# Designing a nanobody against a START-like domain protein

The binder covers a surface of a START-like domain-containing protein from Bacteroidales where a helix meets several strands and their loops. Aromatic and aliphatic side chains lie there among many acidic ones.

Target sequence: MTKEKFHIEYDMRNTPVAMLWSYISTAYGLKEWFADNARQTGKEVVLDWNGVEQTVQIVAIRTDKFVRYHWAEENDKSYFELRISQSELTDGTMLTVTDFAEPDDVEEAKDLWNYQIETLQRILGCV

Starting nanobody: QVQLQESGGGLVQAGESLRLSCAASGGTSRLKGMGWFRQAPGKEREFVASIGLGSGSTYAMDFVKGRFTISRDNSKNTLYLQMNSLKPEDTAVYYCAASRLLRGLSNEELYKYWGQGTQVTVSS

Here is the predicted structure of the unmutated complex.
Amino acid sequence: MTKEKFHIEYDMRNTPVAMLWSYISTAYGLKEWFADNARQTGKEVVLDWNGVEQTVQIVAIRTDKFVRYHWAEENDKSYFELRISQSELTDGTMLTVTDFAEPDDVEEAKDLWNYQIETLQRILGCV
Amino acid sequence: QVQLQESGGGLVQAGESLRLSCAASGGTSRLKGMGWFRQAPGKEREFVASIGLGSGSTYAMDFVKGRFTISRDNSKNTLYLQMNSLKPEDTAVYYCAASRLLRGLSNEELYKYWGQGTQVTVSS
Repeated sequence: MTKEKFHIEYDMRNTPVAMLWSYISTAYGLKEWFADNARQTGKEVVLDWNGVEQTVQIVAIRTDKFVRYHWAEENDKSYFELRISQSELTDGTMLTVTDFAEPDDVEEAKDLWNYQIETLQRILGCV
Repeated sequence: QVQLQESGGGLVQAGESLRLSCAASGGTSRLKGMGWFRQAPGKEREFVASIGLGSGSTYAMDFVKGRFTISRDNSKNTLYLQMNSLKPEDTAVYYCAASRLLRGLSNEELYKYWGQGTQVTVSS
């Protein structure tokens, strides 16, 4: 019943903040790596995988800093968050994913994030 | 340890109906979605339909829309696929699948738990 909050940090190398921001905060960006297609109306982003639609709602957003999404189908206050920061050591760009899953599901959730973020990293030239 | 067991397959003639069942056991209260996939001889496995176990929302591919209906019983232990107006092109092994993650329920890669499959053969 109780979900566990977890974080994953990804090195986005020399990706400009504004570029990374456009890929994580807009339907246009999300359809390149997160879903097969996406469209946005206000705070709702409709995501499409193989023609099957699922909706997320933007519940918090700060330009160039973070965006927080809630799965509309979930009945709790869980969310996932995509947050941009700069490394103090390298001046490189970092992306931190925050998500929630039951303890038994955390490893599967991390594997899915790794899969999707690797696509994003490839698009941005980070790998 | 989620285990899935399909049943209800068989040989039928075009135009007839079949109802597939998938019995789930082992930690089913944490499942977020279930679905049906099929694989015809010589083809890649393809998504047929899915259901979100929290909301009850269903998703189905256009090639079966209006003919196939996915559902579950209220105990949440059995998933059904009602297949009406069957065509020879529906001949395939049908697989039940389940996931503890709510994201891309039509995406085969998100389903960790799979049944062994049940054969459906539709003759003309």

All structures and effects described here come from a prediction model, and real binding may differ. Residues are numbered sequentially along each chain, without an antibody numbering scheme.

The binder's CDR3 supplies most of the initial contacts, with help from CDR1, CDR2 and framework Phe47. Every substitution is in the binder, and each variant is made from and compared with the reference, the best design so far.

(1) With K32E in CDR1 and K112R in CDR3, predicted binding comes out weaker than for the starting design. In the reference, Lys32 lies near the like-charged target Lys3, and Lys112 rests against target Glu108. The variant cannot be placed reliably, so neither substitution can be singled out.

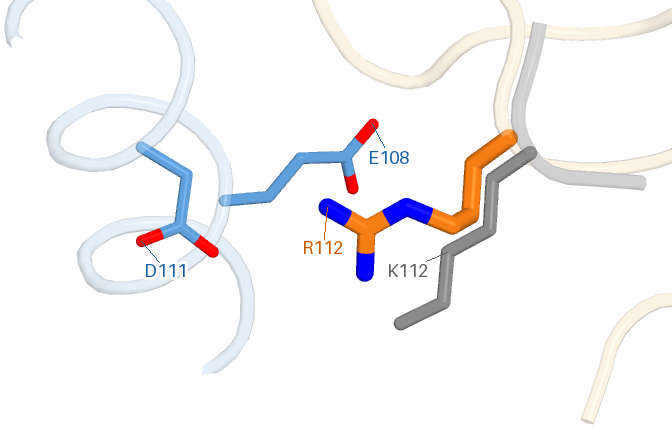
K112R beside target Glu108 and Asp111, with the old side chain gray, the new one orange and target residues blue. In every panel, a dashed line is a polar contact in that particular model; the discussion ignores those that don't recur across predictions.

(2) As long as R30Y and L110E are included, the binder is expected to underperform the reference. Arg30 in CDR1 forms salt bridges with target Glu102 and Asp104, while Leu110 in CDR3 touches target Leu112. The new binding position is uncertain, but removing a positive charge and adding a negative one plausibly suits this acidic surface poorly.

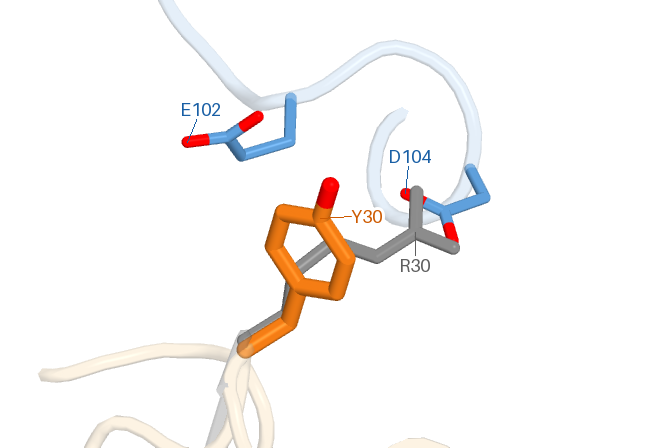
R30Y with target Glu102 and Asp104.

(3) The S99M/N107L variant's modelled grip on the target is tighter than before. Within CDR3, Asn107 only grazes target Trp49, whereas leucine packs against it, a natural pairing of nonpolar groups. Binder Arg103 also gains a salt bridge to target Asp99. Binder position 99 makes no consistent contact as serine or methionine, though an indirect contribution remains possible. Both substitutions enter the reference.

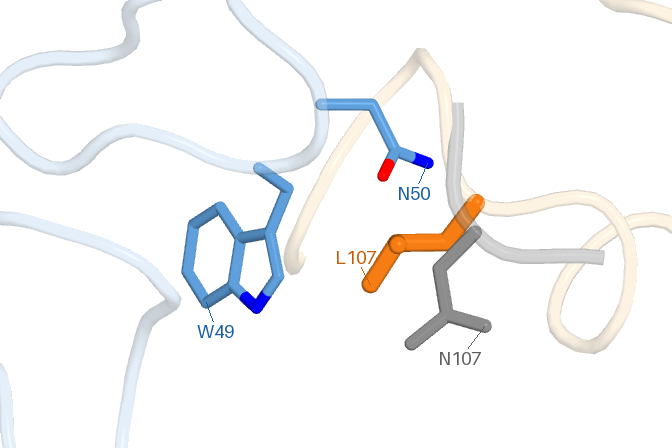
N107L with target Trp49 and Asn50.

(4) The G52L variant shows better predicted binding. Gly52 in CDR2 scarcely reaches target Glu73, but leucine lies against it, probably filling unused space. Binder Leu102 also gains contact with target Gln54, although Arg100 loses its packing on target Asp105. G52L is carried forward.

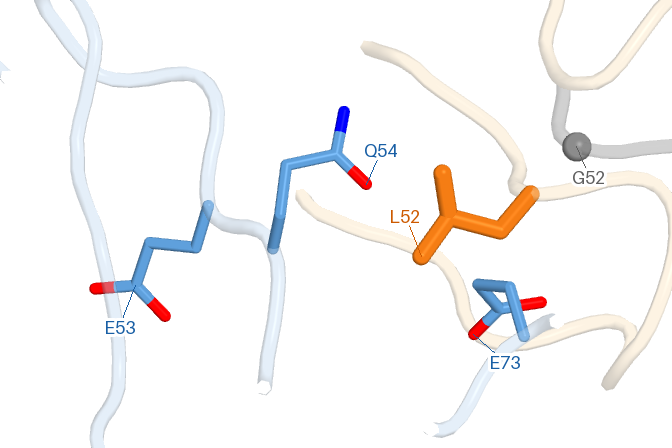
G52L with target Glu53, Gln54 and Glu73.

(5) Computed binding after L102S deteriorates sharply. Leu102 in CDR3 nestles among target Gln54, Trp71, Glu73 and Glu74. Serine offers only a backbone hydrogen bond to Gln54, and the binder shifts. New polar contacts elsewhere apparently cannot replace leucine's nonpolar bulk.

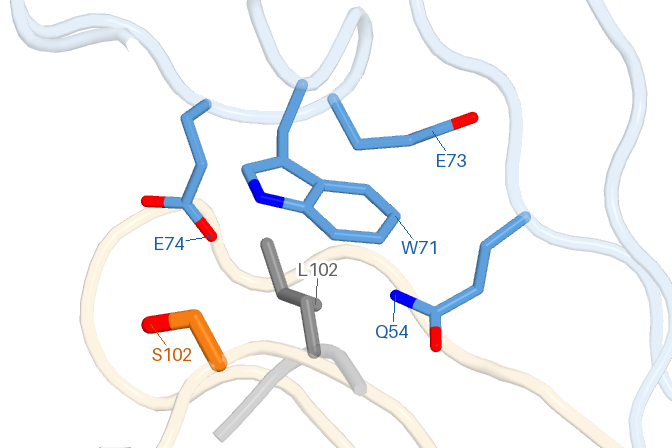
L102S with target Gln54, Trp71, Glu73 and Glu74.

(6) In the L52S variant, the binder's predicted hold is weaker. Serine still touches target Glu73 and adds a hydrogen bond to it, but the binder moves and its Ser55 loses hydrogen bonding to that same glutamate. Leucine's size may matter more here than an extra polar contact.

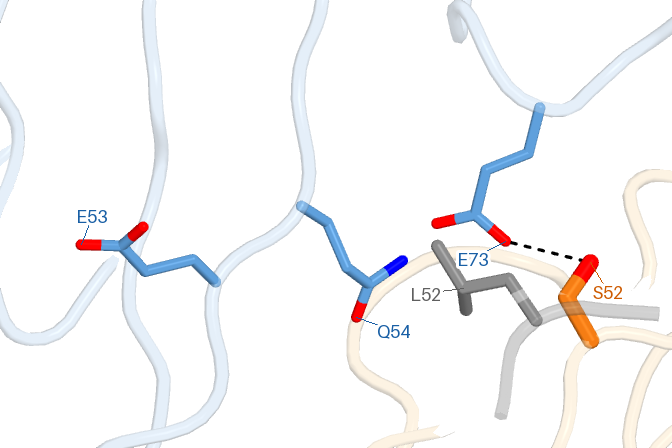
L52S with target Glu53, Gln54 and Glu73.

(7) With R103V, modelled binding comes out weaker than for the reference. Arg103 in CDR3 lies against target Phe34, Trp49, Trp71, Leu112 and Trp113, pairs with Asp99, and hydrogen-bonds to Gln116 and the Ala109 backbone. Valine keeps only the packing on Trp49, Trp71 and Leu112. This pocket seems to suit a long side chain with a charged, hydrogen-bonding tip.

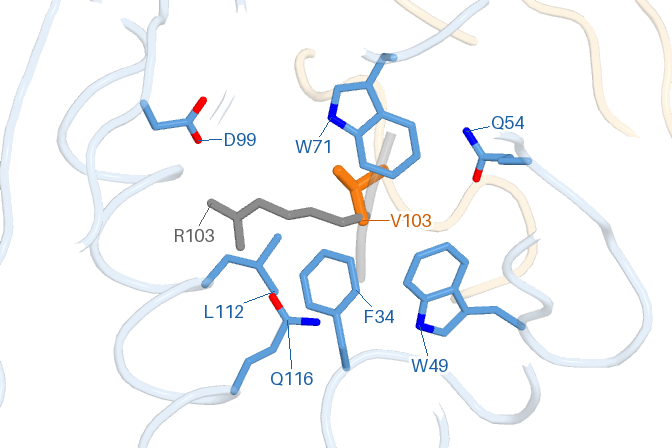
R103V with target Phe34, Trp49, Trp71, Asp99, Leu112 and Gln116.

(8) Carrying L52V and L105K, the binder is expected to fall far short of the reference. Leu52 contacts target Glu73, and Leu105 in CDR3 rests on target Leu112 and Tyr115. No dependable arrangement emerges for the variant. Shortening the first side chain or bringing a charge to the second's nonpolar neighbors could be responsible.

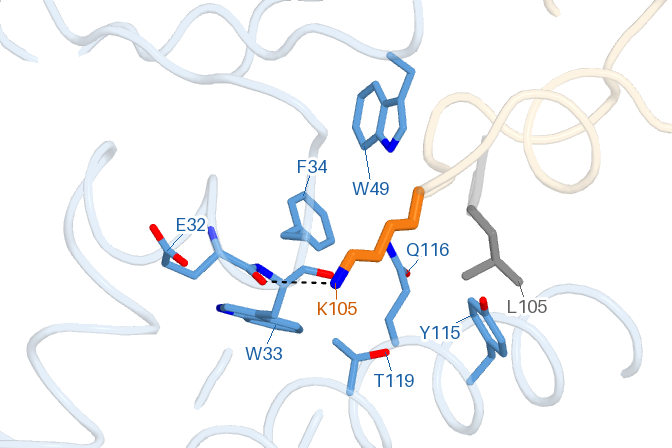
L105K with target Trp33, Phe34, Trp49, Tyr115 and Gln116.

(9) The R30S/L102S variant's computed grip is much looser than before. Serines replace the arginine paired with target Asp104 and the leucine beside target Trp71, leaving the binder's placement unresolved. L102S alone already carries a large penalty, so this says little about position 30.

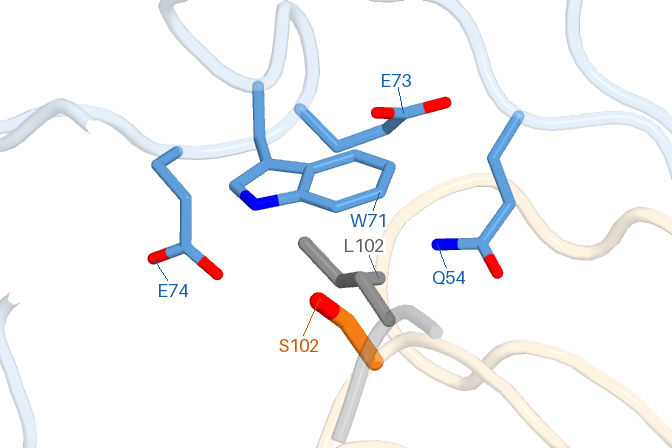
L102S with target Gln54, Trp71, Glu73 and Glu74.

(10) The L105V/L110M variant shows much better predicted binding. Leu105 contacts target Leu112 and Tyr115, whereas valine turns to target Gln54, packing against it and forming a backbone hydrogen bond. Position 110 moves from target Trp49 and Val52 to Leu112, and binder Arg100 regains its packing on target Asp105. CDR3 appears to settle into a closer fit, though the credit cannot be divided. Both substitutions join the reference.

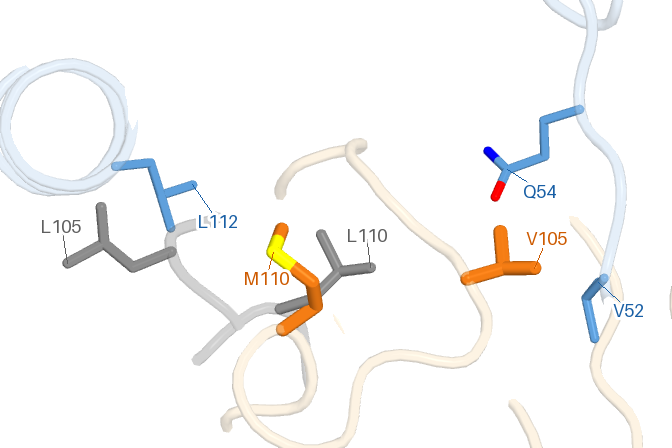
L105V and L110M with target Val52, Gln54 and Leu112, the old binder superimposed on the new pose.

(11) After R30K and R100M, modelled binding deteriorates markedly. Lysine preserves Arg30's salt bridge to target Asp104. Arg100 in CDR3 pairs with target Asp105, but methionine finds no lasting partner. That lost charge pair is the likelier cause, although neither substitution is tested alone.

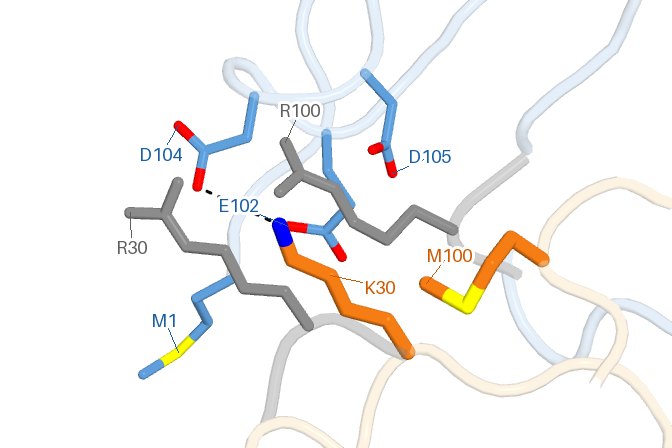
R30K and R100M with target Met1, Glu102, Asp104 and Asp105.

(12) In the L101M/S106K variant, the binder's predicted hold is far weaker. Leu101 in CDR3 lies along target helix residues Glu108, Ala109 and Leu112, and methionine misses Leu112. Ser106 hydrogen-bonds to target Trp49 and Asn50 through backbone atoms and touches target Val52. Lysine keeps none of this, perhaps because it is too long for so close an approach.

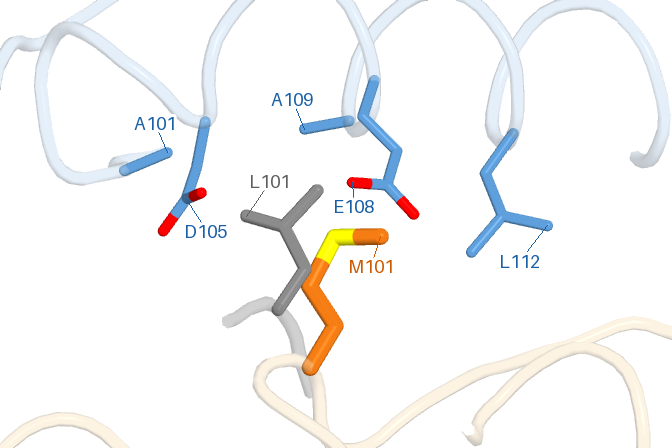
L101M with target Glu108, Ala109 and Leu112.

(13) With S55D and L102T, computed binding comes out far weaker than for the reference. Ser55 in CDR2 hydrogen-bonds to the backbone of target Glu73, whereas aspartate merely touches that residue, bringing like charges together. Threonine trades Leu102's packing on target Trp71 and Glu74 for a backbone hydrogen bond to Gln54. This echoes L102S, though both substitutions may contribute.

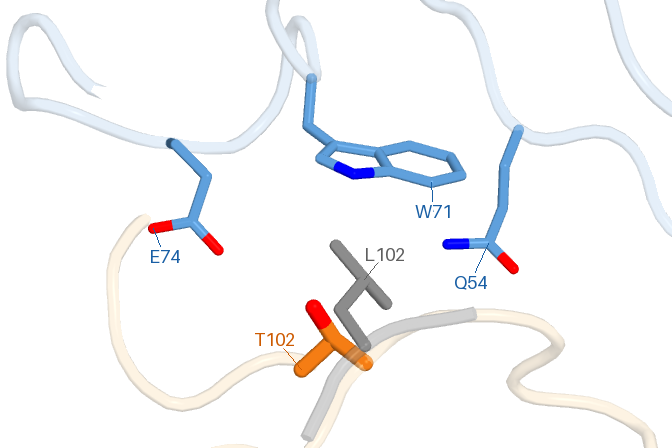
L102T with target Gln54, Trp71 and Glu74.

(14) With L101K and L107W included, the binder is expected to underperform the reference badly. Lys101 gains a salt bridge to target Glu108 but gives up leucine's contacts with Ala109 and Leu112. Trp107 sits against target Asn50 instead of Trp49. The new charge pair seems a poor exchange for the nonpolar packing lost across these positions.

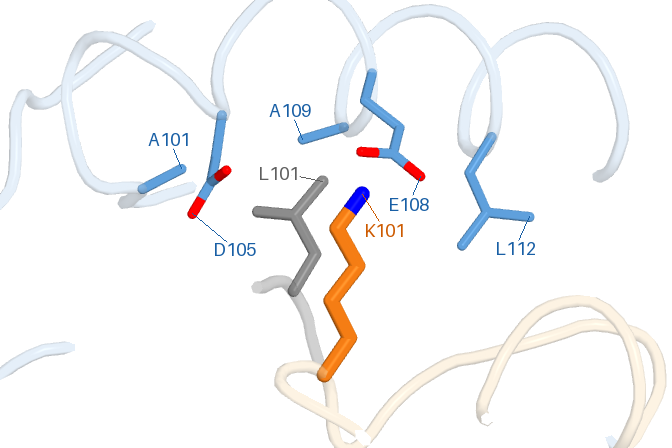
L101K with target Asp105, Glu108, Ala109 and Leu112.

(15) The G104R variant's predicted grip is much looser than before. Gly104 in CDR3 only brushes target Trp49 and Gln54, while arginine packs on Trp49 and makes a backbone hydrogen bond to Gln54. These added contacts do not explain the decline. The loop may need glycine's small size or backbone freedom.

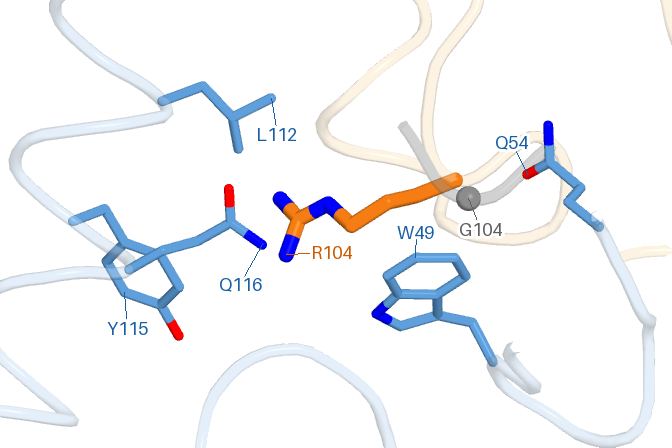
G104R with target Trp49, Gln54 and Leu112.

(16) The G54S/G104M variant shows poorer modelled binding. Gly54 in CDR2 makes a backbone hydrogen bond to target Asn75, which serine hardly reaches. Met104 adds packing on target Trp49 and Leu112, but binder Lys32 exchanges its salt bridge to target Glu74 for one to Glu102. Either substitution may be costly, and again a larger residue at 104 comes with no net gain.

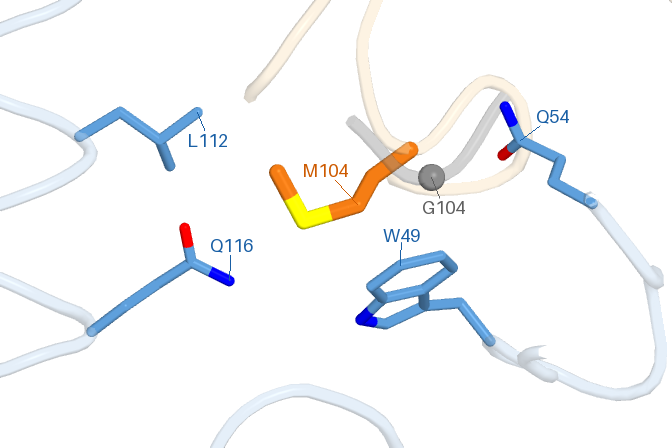
G104M with target Trp49, Gln54, Leu112 and Gln116.

(17) Predicted binding after S55T remains comparable. Serine hydrogen-bonds to the backbone of target Glu73, and threonine, which retains a hydroxyl, both hydrogen-bonds to and packs against that residue. The extra contact brings no clear benefit, and the reference keeps Ser55.

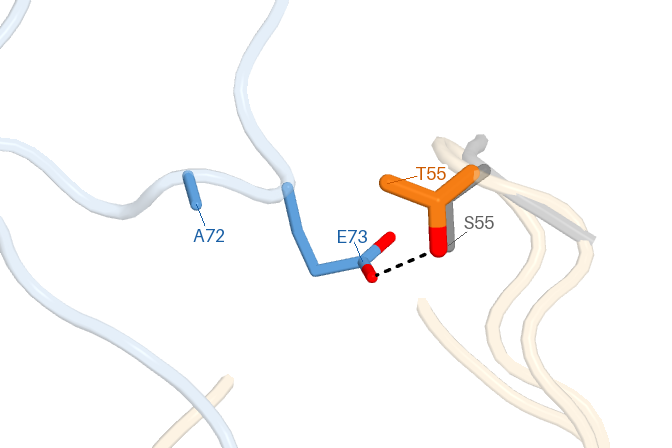
S55T with target Ala72 and Glu73, the old binder superimposed on the new pose.

The best design overall is variant 10, which carries G52L, S99M, L105V, N107L and L110M. Its interface is modelled with confidence, and it is predicted to bind far better than the starting nanobody.

Final sequence: QVQLQESGGGLVQAGESLRLSCAASGGTSRLKGMGWFRQAPGKEREFVASILLGSGSTYAMDFVKGRFTISRDNSKNTLYLQMNSLKPEDTAVYYCAAMRLLRGVSLEEMYKYWGQGTQVTVSS

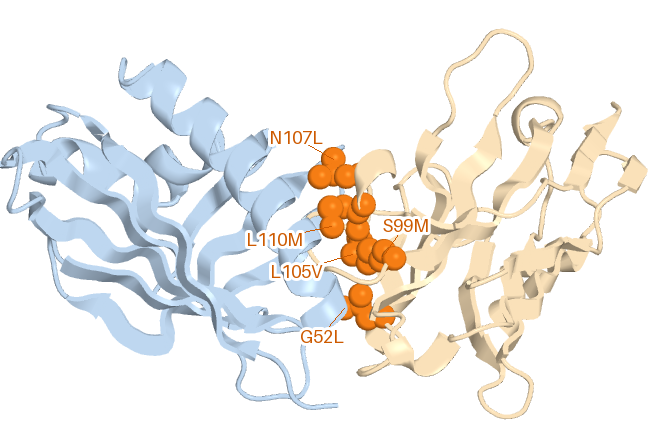
The final complex, with the target pale blue, the binder pale orange and side chains that differ from the start as orange spheres.

Against this target, the predictions favor a CDR3 that combines nonpolar packing with well-placed positive charge. Single substitutions support Leu102 against target Trp71 and Glu74, Arg103 reaching past aromatic residues to target Asp99, and glycine at binder position 104. In CDR2, they support Leu52 against target Glu73, with either serine or threonine at 55.

Paired substitutions give less certain support to Arg30 and Arg100 opposite target Asp104 and Asp105, Leu101 along the helix, and a small Ser106 close to the target backbone. They also favor Leu107 on target Trp49, and Val105 together with Met110, facing target Gln54 and Leu112 respectively.

The predictions discourage small polar replacements for Leu52 or Leu102, shortening Arg103, adding bulk at 104 and, more tentatively, bringing new acidic side chains to this acidic surface. An added hydrogen bond or salt bridge is not expected to help when it comes at the cost of a well-fitted nonpolar contact.